An antibody Fv against a Burkholderiales phage baseplate upper protein

A lysine on a strand near the N terminus marks this site on the target, a phage baseplate upper protein from Burkholderiales, possibly represented by only one domain. All structures and binding effects described here come from computation rather than measurement.

Target sequence: MAAIKIYRGDTWQRAWIIKDGAGNPVDLTGAAARLHVRDADGVKVMEASTADGRLTLQSAAGRIDLVMPASATAVAPASYRFDIEVTYPSGVRITYEQATLLVMEDMSRD

Starting Fv: VH: EVQLVESGGGLVQPGGSLRLSCAASGFSLRYYNISWVRQAPGKGLEWVASIDAELNIGDYADSVKGRFTISADTSKNTAYLQMNSLRAEDTAVYYCAREDDYNYSFDLWGQGTLVTVSS VL: DIQMTQSPSSLSASVGDRVTITCRASQDIRNWLAWYQQKPGKAPKLLIYSASKLQSGVPSRFSGSGSGTDFTLTISSLQPEDFATYYCQQNLVEPYTFGQGTKVEIK

The two are predicted to dock like this:
Amino acid sequence: MAAIKIYRGDTWQRAWIIKDGAGNPVDLTGAAARLHVRDADGVKVMEASTADGRLTLQSAAGRIDLVMPASATAVAPASYRFDIEVTYPSGVRITYEQATLLVMEDMSRD
Amino acid sequence: EVQLVESGGGLVQPGGSLRLSCAASGFSLRYYNISWVRQAPGKGLEWVASIDAELNIGDYADSVKGRFTISADTSKNTAYLQMNSLRAEDTAVYYCAREDDYNYSFDLWGQGTLVTVSS
Amino acid sequence: DIQMTQSPSSLSASVGDRVTITCRASQDIRNWLAWYQQKPGKAPKLLIYSASKLQSGVPSRFSGSGSGTDFTLTISSLQPEDFATYYCQQNLVEPYTFGQGTKVEIK
């Protein structure tokens, strides 16, 4: 995944389809998900989860939707790392979507 | 003026290699994601690969993974697509495009460069 | 992947006509949809972003509407220079996918 770019203090919206080794969407029924954003020192600066409502699942489609509120994205402009972790009803826990988030200063939005 | 200019297309045998260039002018490549989008003759648009030029982090469509490598040289303000193990189905006009930082649409396109892979 | 289906595949219309092109996403993409115009032998050009926002420099006869799965591009009064193929694209879920295109021919 190329870096995702957002402006500081803007709502961050994105969605992911989680696929198995055969390329089919996985069934997320009963699963929980979390997304953590960390700086270069490993310090968590943003988070989202199914528990806090910032992540929602479209379970039959294997899809995870993110809405990160503007207040949560008001962090220092920098390059951050994020991952998405899914915990299935079985207790199996898998990390997906290890990628880069670039937070930019809002200089111009015409 | 703000523009992207592709080069490096041509005729190549199946199994061959070709390197495309995407030169940016009027803006710095380092601040944007750059994508390659291709269009086979008489067909629609297909995303191929994207890169963050500053971080040099690329991503690929499944149809080209392992065969194509996207890269960027910010000192030359240019992105590249190295295409190896070419197949007839890779025949297309290849466009580079700039991804808008806010809405992620492709707001700037080059003129395209034709790649023909014929057996 | 999210599939984008355009309708119709082609149409013919007269100068001055109102033209409507539809795009349907296989999943909810909210408003993360762009429209592009491509003339023969030329690169695509962005018309509409975020489903309904007009790109700078694009004539106001172009408009976009819709959200969720059903989207519409409208040309309120077709001009001779609007002969082109139009593509929709979703950019909520990678890979960003394009519709198959709608060719507009001027009678």
């Amino acid at each position: 995944m190329a870096a995702i770019k957002i402006y500081r203090g803007d709502t961050w919206q994105r969605a992911w389809i989680i696929k198995d080794g055969a390329g089919n969407p996985v069934d997320l029924t009963g699963a929980a998900a979390r997304l953590h954003v960390r700086d270069a020192d490993g310090v968590k600066v943003m988070e989202a989860s199914t528990a806090d409502g910032r992540l929602t699942l479209q379970s039959a489609a294997g899809r995870i939707d993110l809405v990160m509120p503007a207040s949560a994205t008001a962090v220092a402009p920098a390059s951050y790392r994020f991952d998405i972790e899914v915990t299935y009803p079985s207790g199996v826990r898998i990390t997906y979507e290890q990628a880069t988030l670039l937070v930019m200063e809002d200089m111009s939005r015409d | 003026e703000v523009q992207l200019v592709e080069s490096g297309g041509g005729l190549v045998q199946p199994g061959g290699s070709l390197r495309l260039s995407c030169a940016a002018s009027g803006f710095s490549l380092r601040y944007y994601n750059i994508s390659w989008v291709r269009q086979a003759p008489g067909k629609g648009l297909e995303w191929v690969a994207s890169i963050d030029a500053e971080l040099n982090i690329g991503d690929y469509a499944d149809s080209v993974k392992g065969r194509f490598t996207i890269s960027a040289d910010t000192s030359k303000n240019t992105a590249y697509l190295q295409m190896n193990s070419l197949r007839a189905e890779d025949t297309a006009v290849y466009y580079c495009a700039r991804e808008d930082d806010y809405n992620y649409s492709f707001d700037l396109w080059g003129q395209g460069t034709l790649v023909t892979v014929s057996s | 992947d999210i599939q984008m289906t355009q309708s119709p595949s082609s149409l013919s219309a007269s100068v001055g006509d109102r033209v409507t092109i539809t795009c349907r996403a296989s999943q909810d993409i909210r408003n993360w949809l762009a429209w592009y115009q491509q003339k023969p032998g030329k690169a695509p050009k962005l018309l509409i972003y975020s489903a309904s926002k007009l790109q700078s420099g694009v004539p106001s006869r172009f408009s976009g509407s819709g959200s969720g799965t059903d989207f519409t591009l409208t040309i309120s009064s077709l001009q001779p220079e609007d002969f082109a193929t139009y593509y929709c694209q979703q950019n909520l879920v990678e890979p960003y996918t394009f519709g198959q295109g709608t060719k507009v021919e001027i009678k």

Antibody residues carry the prefix H: or L: and are numbered sequentially along each chain; unprefixed residues belong to the target. Initially, the heavy chain meets Lys5 and its neighbours Ala3 and Tyr7, while the light chain covers Gln13, Arg14, Ala15 and Ile17. Each variant is built from and compared with the working design, the best so far.

(1) H:Tyr31Phe, H:Leu55His and L:Asn91Thr together are predicted to strengthen binding. In CDR-H1, Tyr at position 31 only grazes Lys5, whereas H:Phe31 hydrogen-bonds to it through its backbone. In CDR-H2, H:His55 lies against Leu102, where the leucine it replaces met Thr100. Position L:91 makes no stable contact in either form. Closer engagement of Lys5, which H:Asp101 now also touches, may explain the gain, although no single substitution can be credited. All three are carried forward.

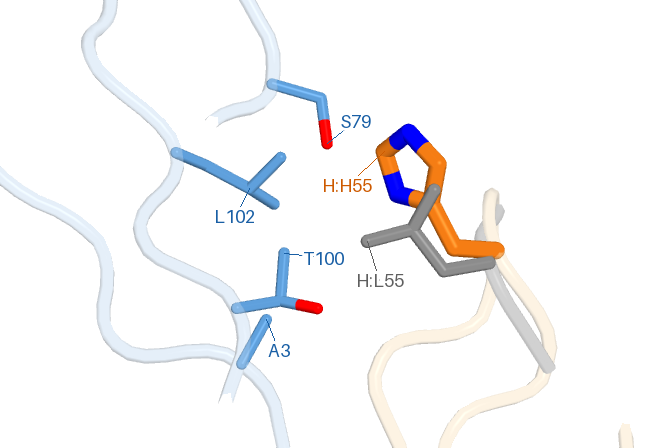
H:Leu55His near Ala3, Ser79, Thr100 and Leu102, with the old side chain gray, the new one orange and target residues blue. Only one of the repeated predictions is pictured each time, with dashes for its possible hydrogen bonds; the discussion ignores those that don't recur across predictions.

(2) With H:Asp52Met, predicted binding deteriorates. The CDR-H2 aspartate touches Ala3 and forms a salt bridge with Lys5; methionine offers only nonpolar contact with Ala3, Lys5 and Leu102. H:Asp101 picks up a bridge to Lys5, but in this background the exchange apparently does not make up the loss. The working design is retained.

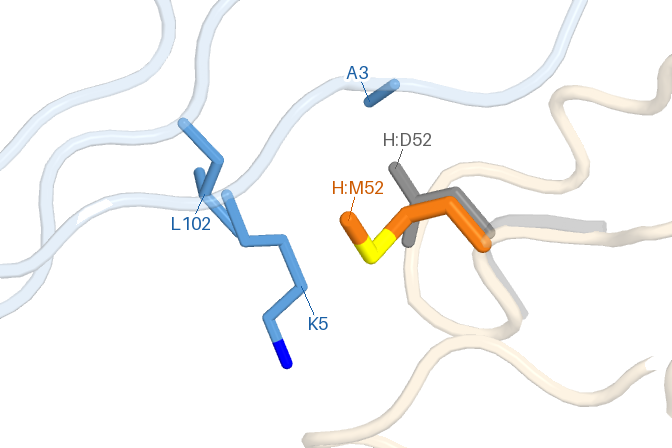
H:Asp52Met beside Ala3, Lys5 and Leu102.

(3) H:Tyr32Val, H:Asp52Met, H:Tyr102Lys and L:Glu94Gln are expected to improve binding. In CDR-H3, H:Lys102 keeps the tyrosine's contact with Tyr7 and adds a salt bridge to Asp10. H:Met52 rests on Ala3 and Leu102, and H:His55 gains a hydrogen bond to Ser79. Meanwhile, H:Val32 loses a backbone hydrogen bond to Lys5, and L:Gln94 gives up the glutamate's bridge to Arg14. Because H:Met52 alone is unfavorable, its companions probably either outweigh its cost or change its setting. All four enter the working design.

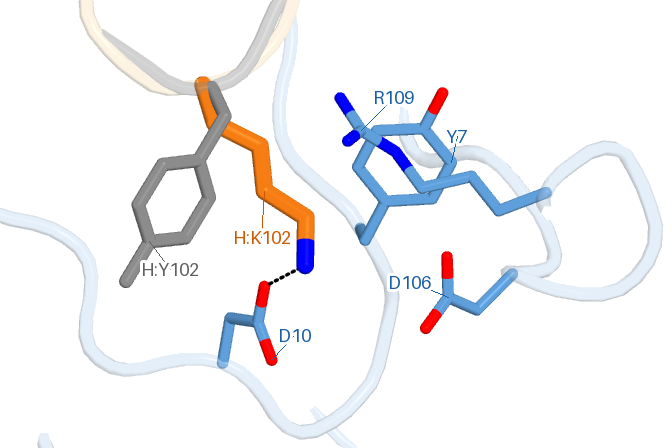
H:Tyr102Lys with Tyr7, Asp10, Asp106 and Arg109.

(4) H:Phe31Tyr, H:His55Leu, H:Lys102Tyr and L:Gln94Glu, all returns to starting residues, greatly weaken predicted binding. The Fv shifts on the target, and none of these positions holds a stable contact. The bonds from H:Phe31 to Lys5, H:His55 to Ser79 and H:Lys102 to Asp10 disappear, suggesting that they jointly help fix the orientation. The reversions are discarded.

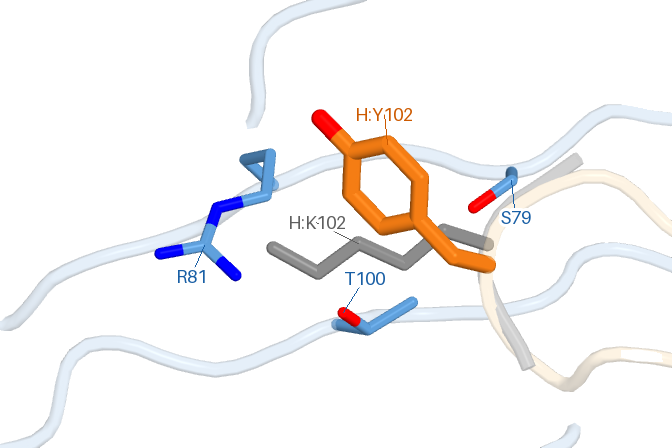
H:Lys102Tyr near Ser79, Arg81 and Thr100, with the previous binder superimposed on the new pose.

(5) For H:Tyr104Asn, modelled binding declines relative to the working design. This CDR-H3 tyrosine hydrogen-bonds to the Lys5 backbone and lies against both Lys5 and Arg14. Asparagine makes no lasting contact, probably because it lacks the reach and broad ring needed to span the two. The tyrosine stays.

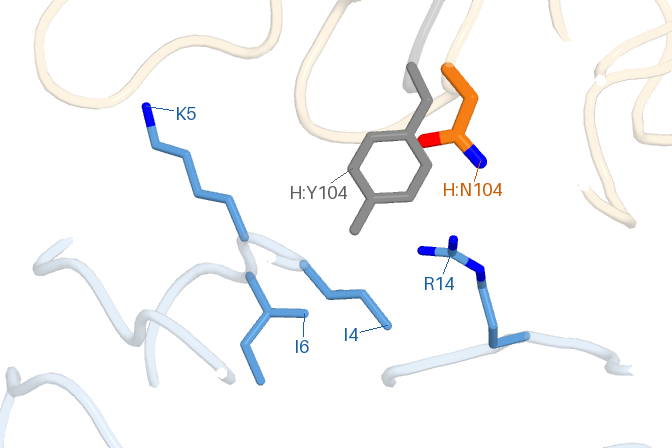
H:Tyr104Asn among Ile4, Lys5, Ile6 and Arg14.

(6) L:Leu92Met is expected to weaken binding. The CDR-L3 leucine sits against Arg14 and Ala15, while methionine keeps Ala15 but trades Arg14 for Arg63. A new hydrogen bond from L:Arg30 to Gln13 does not compensate. Leucine's branched shape may fit this strand better, and it is kept.

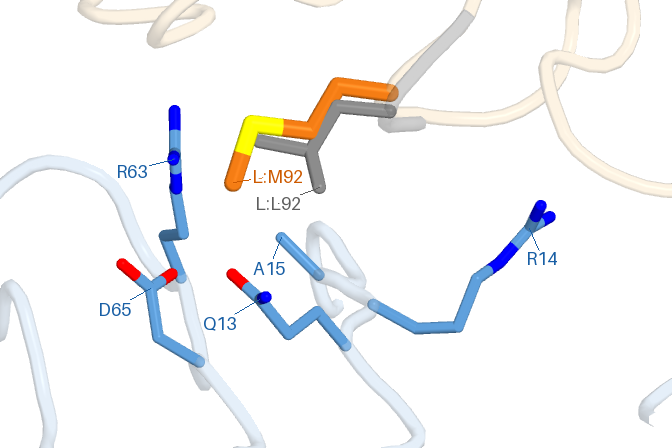
L:Leu92Met with Gln13, Arg14, Ala15, Arg63 and Asp65.

(7) H:Asp59Arg, H:Asp101Asn and L:Leu92Phe are predicted to weaken binding sharply. No reliable complex emerges, so only the former contacts can guide interpretation. H:Asp59 touches Met1, L:Leu92 covers Arg14 and Ala15, and H:Asp101 both bridges to Lys5 and hydrogen-bonds to Tyr7. Removing negative charge beside Lys5 is one plausible cause. None is adopted.

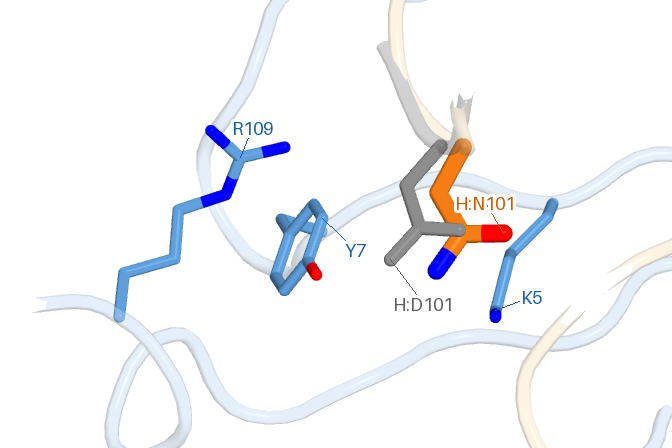
H:Asp101Asn near Lys5, Tyr7 and Arg109, overlaid on the earlier pose.

(8) With H:Asn33Arg, L:Trp32Tyr and L:Val93Pro, computed binding falls steeply, and the placement of the Fv becomes uncertain. Arginine replaces a short hydrogen-bond partner of the Ala3 backbone, and tyrosine offers less surface than tryptophan to Gln13 and Arg14. Proline may also distort CDR-L3 where valine meets Ala15 and Ile17. The working design stands.

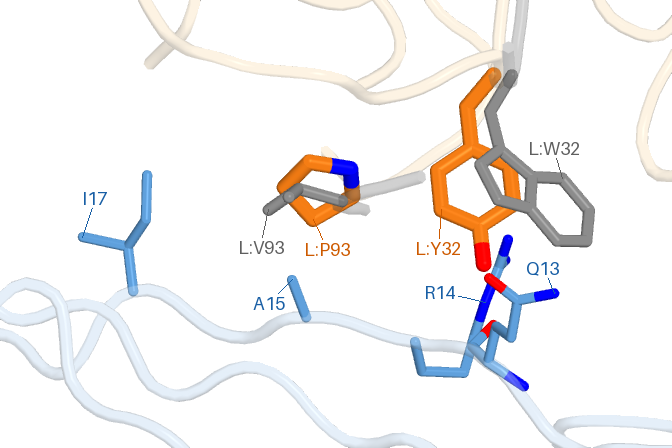
L:Trp32Tyr and L:Val93Pro along Gln13, Arg14, Ala15 and Ile17, shown in the earlier pose.

(9) H:Asp100Trp, H:Lys102Ile, H:Tyr104Lys and L:Arg30Asn are expected to impair binding severely. The model finds no dependable arrangement. Isoleucine cannot bridge to Asp10, and H:Lys104 would put positive charge beside Lys5 and Arg14. H:Asp100 has no stable target contact to lose. Any relief from removing L:Arg30 near the similarly charged Arg63 appears insufficient, and the set is dropped.

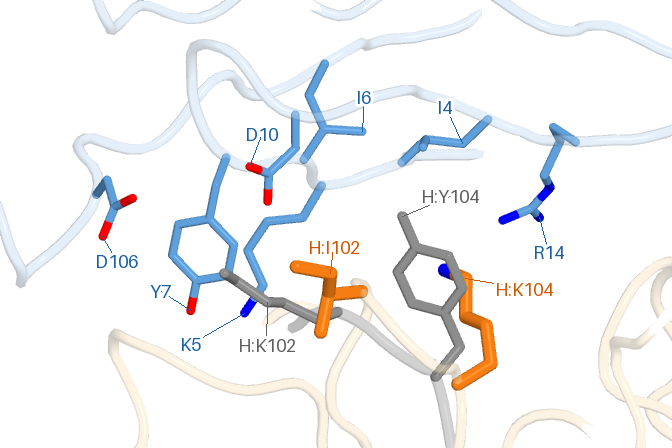
H:Lys102Ile and H:Tyr104Lys with Lys5, Tyr7, Asp10 and Arg14.

(10) L:Asp28Tyr, L:Thr91Val, L:Gln94Met and L:Tyr96Arg greatly reduce predicted binding, leaving the complex poorly defined. In the working design, L:Asp28 bonds to Arg63 and L:Thr91 to Arg14 through their backbones, while L:Gln94 only brushes the N terminus. L:Tyr96 also hydrogen-bonds to Arg14, so an arginine there could turn attraction into repulsion. The variant is set aside.

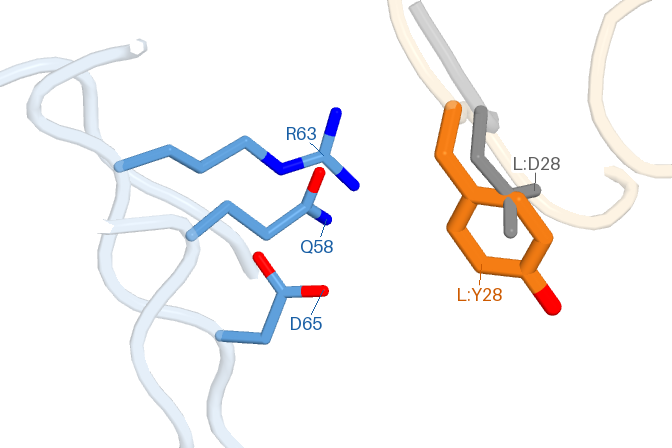
L:Asp28Tyr near Gln58, Arg63 and Asp65, placed on the earlier pose.

(11) For H:Asp59Phe, H:Tyr104Val, L:Leu92Ile and L:Val93Gly, modelled binding deteriorates markedly, with no trustworthy pose. Valine cannot supply the tyrosine's hydroxyl or ring, and glycine removes the side chain that meets Ala15 and Ile17. These losses may matter, but they cannot be separated from the changes facing Met1 and Arg14. The working design remains.

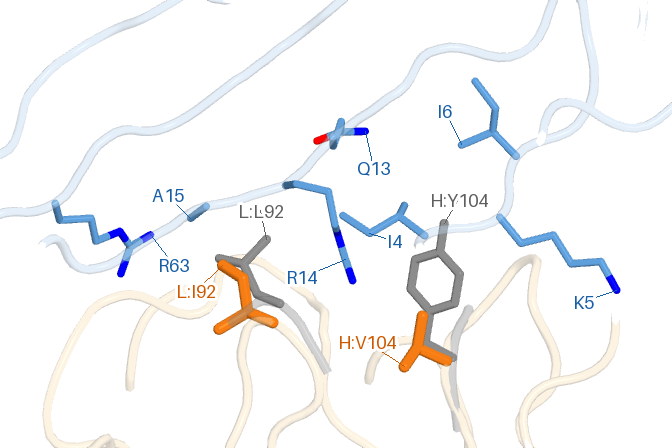
L:Leu92Ile and H:Tyr104Val around Lys5, Gln13, Arg14 and Ala15, superimposed on the earlier pose.

(12) H:Gly58Asn is expected to improve binding. The glycine has no stable target contact, and asparagine merely grazes Met1. Its neighbour H:Ile57, however, now settles against Ala2, Ala3 and Thr100, while H:His55 leaves Thr100. The benefit is therefore probably indirect, perhaps because replacing a flexible glycine steadies CDR-H2. The substitution is carried forward.

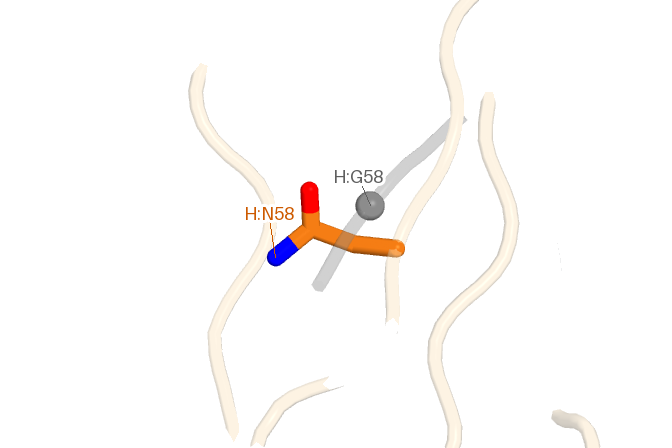
H:Gly58Asn, with no target residue near enough to be drawn.

(13) H:Asp101Val is predicted to weaken binding greatly. Valine touches Lys5, Ile6, Tyr7 and Met104, but forms neither the salt bridge to Lys5 nor the hydrogen bond to Tyr7. L:Trp32 also loses contact with Arg14, and L:Gln94 loses a hydrogen bond to the Ala2 backbone. Wider nonpolar contact seems a poor replacement for the carboxylate, so the aspartate is retained.

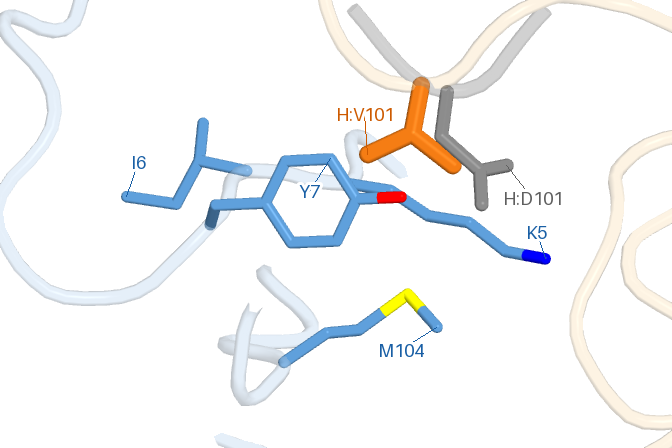
H:Asp101Val against Lys5, Ile6, Tyr7 and Met104.

(14) With H:Asn33Thr, L:Arg30Met, L:Leu92Ile and L:Val93Leu, predicted binding drops sharply, and the Fv cannot be placed with confidence. L:Arg30 is only loosely engaged beforehand. Threonine may be too short to reach the Ala3 backbone, and the CDR-L3 changes alter branching and bulk over Arg14, Ala15 and Ile17. The cause is unresolved, and none is kept.

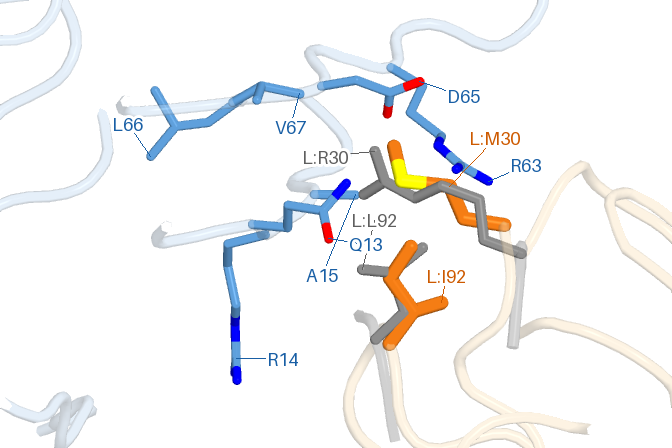
L:Leu92Ile and L:Arg30Met near Gln13, Arg14, Ala15, Arg63 and Asp65.

(15) H:Asp59Trp, H:Tyr104Met, L:Asp28Arg and L:Trp32Tyr are expected to weaken binding substantially. No convincing complex forms in the model. Methionine lacks the hydroxyl that can bond to the Lys5 backbone, and L:Arg28 would bring like charge toward Arg63. The other changes add bulk at Met1 and Ala2 and reduce the ring over Gln13 and Arg14. The working design is unchanged.

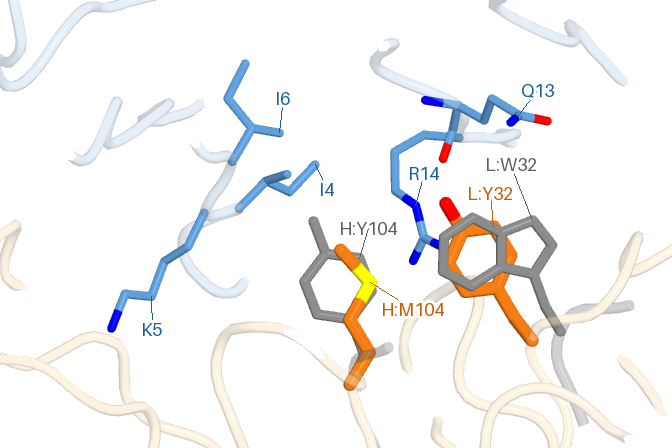
H:Tyr104Met and L:Trp32Tyr with Lys5, Gln13 and Arg14, laid over the earlier pose.

(16) L:Arg30Leu, L:Trp32Glu and L:Val93Lys severely weaken computed binding and leave its geometry uncertain. The arginine contributes little direct contact, but the other substitutions put charges where tryptophan covers Gln13 and Arg14 and valine covers Ala15 and Ile17. Although glutamate could in principle pair with Arg14, the result suggests that nonpolar coverage suits this strand better. The set is not adopted.

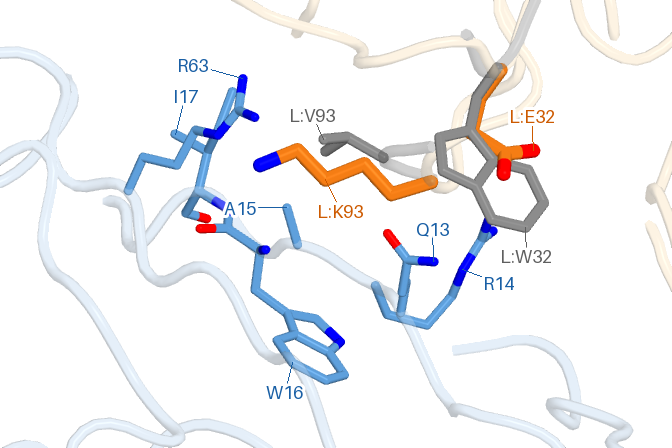
L:Val93Lys and L:Trp32Glu beside Gln13, Arg14, Ala15 and Ile17, viewed in the earlier pose.

(17) For H:Asn33Tyr, H:Lys102Val, H:Tyr104Gln and L:Gln94Thr, predicted binding deteriorates greatly, without a reliable pose. The replaced residues bond to the Ala3 backbone, Asp10, the Lys5 backbone and the Ala2 backbone, respectively. Backbone hydrogen bonds depend on precise reach, so even polar replacements may miss them. The working design is preserved.

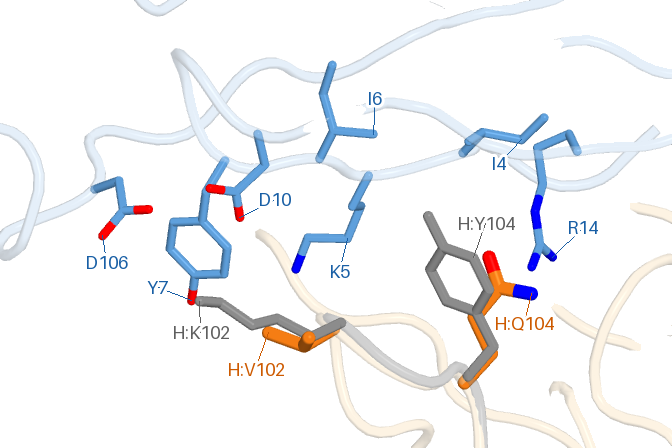
H:Tyr104Gln and H:Lys102Val near Lys5, Tyr7, Asp10 and Arg14, mapped onto the earlier pose.

(18) H:Met52Ile, L:Leu92Phe, L:Val93Ile and L:Gln94Glu are expected to weaken binding considerably. H:Ile52 keeps methionine's partners, while L:Phe92 extends to Gln13 and L:Ile93 to Arg63. L:Glu94 regains its salt bridge to Arg14. However, the hydrogen bonds from L:92 to Arg14, L:94 to Ala2, H:Asn33 to Ala3 and H:His55 to Ser79 vanish, suggesting that the added bulk or charge unseats the Fv. The variant is discarded.

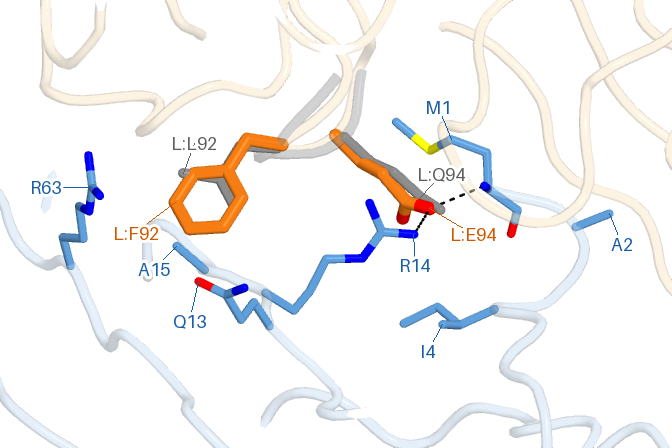
L:Leu92Phe and L:Gln94Glu with Met1, Ala2, Gln13, Arg14 and Ala15.

Variant 12 is the best overall, with a confidently modelled interface and far better predicted binding than the start. It carries H:Tyr31Phe, H:Tyr32Val, H:Asp52Met, H:Leu55His, H:Gly58Asn, H:Tyr102Lys, L:Asn91Thr and L:Glu94Gln.

Final Fv: VH: EVQLVESGGGLVQPGGSLRLSCAASGFSLRFVNISWVRQAPGKGLEWVASIMAEHNINDYADSVKGRFTISADTSKNTAYLQMNSLRAEDTAVYYCAREDDKNYSFDLWGQGTLVTVSS VL: DIQMTQSPSSLSASVGDRVTITCRASQDIRNWLAWYQQKPGKAPKLLIYSASKLQSGVPSRFSGSGSGTDFTLTISSLQPEDFATYYCQQTLVQPYTFGQGTKVEIK

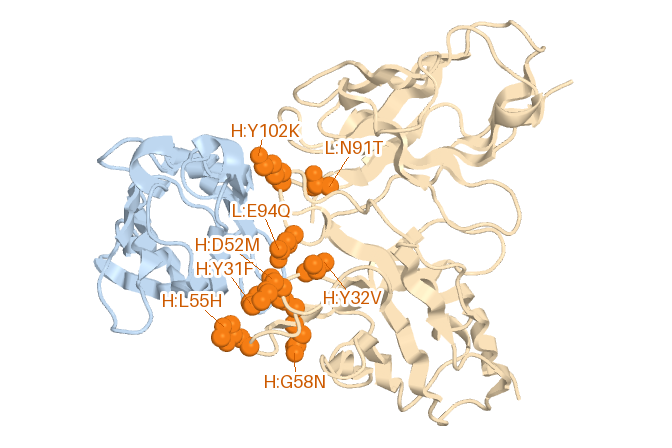
The final complex, with the target pale blue, the Fv pale orange and side chains that differ from the start as orange spheres.

The predictions favor a binder that holds Lys5 and Arg14 together. Single substitutions give the clearest support for a carboxylate at H:101 facing Lys5 and Tyr7, a tyrosine at H:104 spanning Lys5 and Arg14, and a leucine at L:92 over Arg14 and Ala15. They also favor asparagine over glycine at H:58, apparently to seat H:Ile57.

Evidence from combined substitutions is less specific. It supports a positive charge at H:102 for Asp10, hydrogen-bonding side chains at H:33, H:55, L:94 and L:96, and nonpolar coverage from H:Phe31, L:Trp32 and L:Val93. Methionine at H:52 is favored only in company. The predictions argue against trading polar anchors for extra hydrophobic contact and, more tentatively, against adding bulk to CDR-L3 or positive charge near Lys5, Arg14 and Arg63.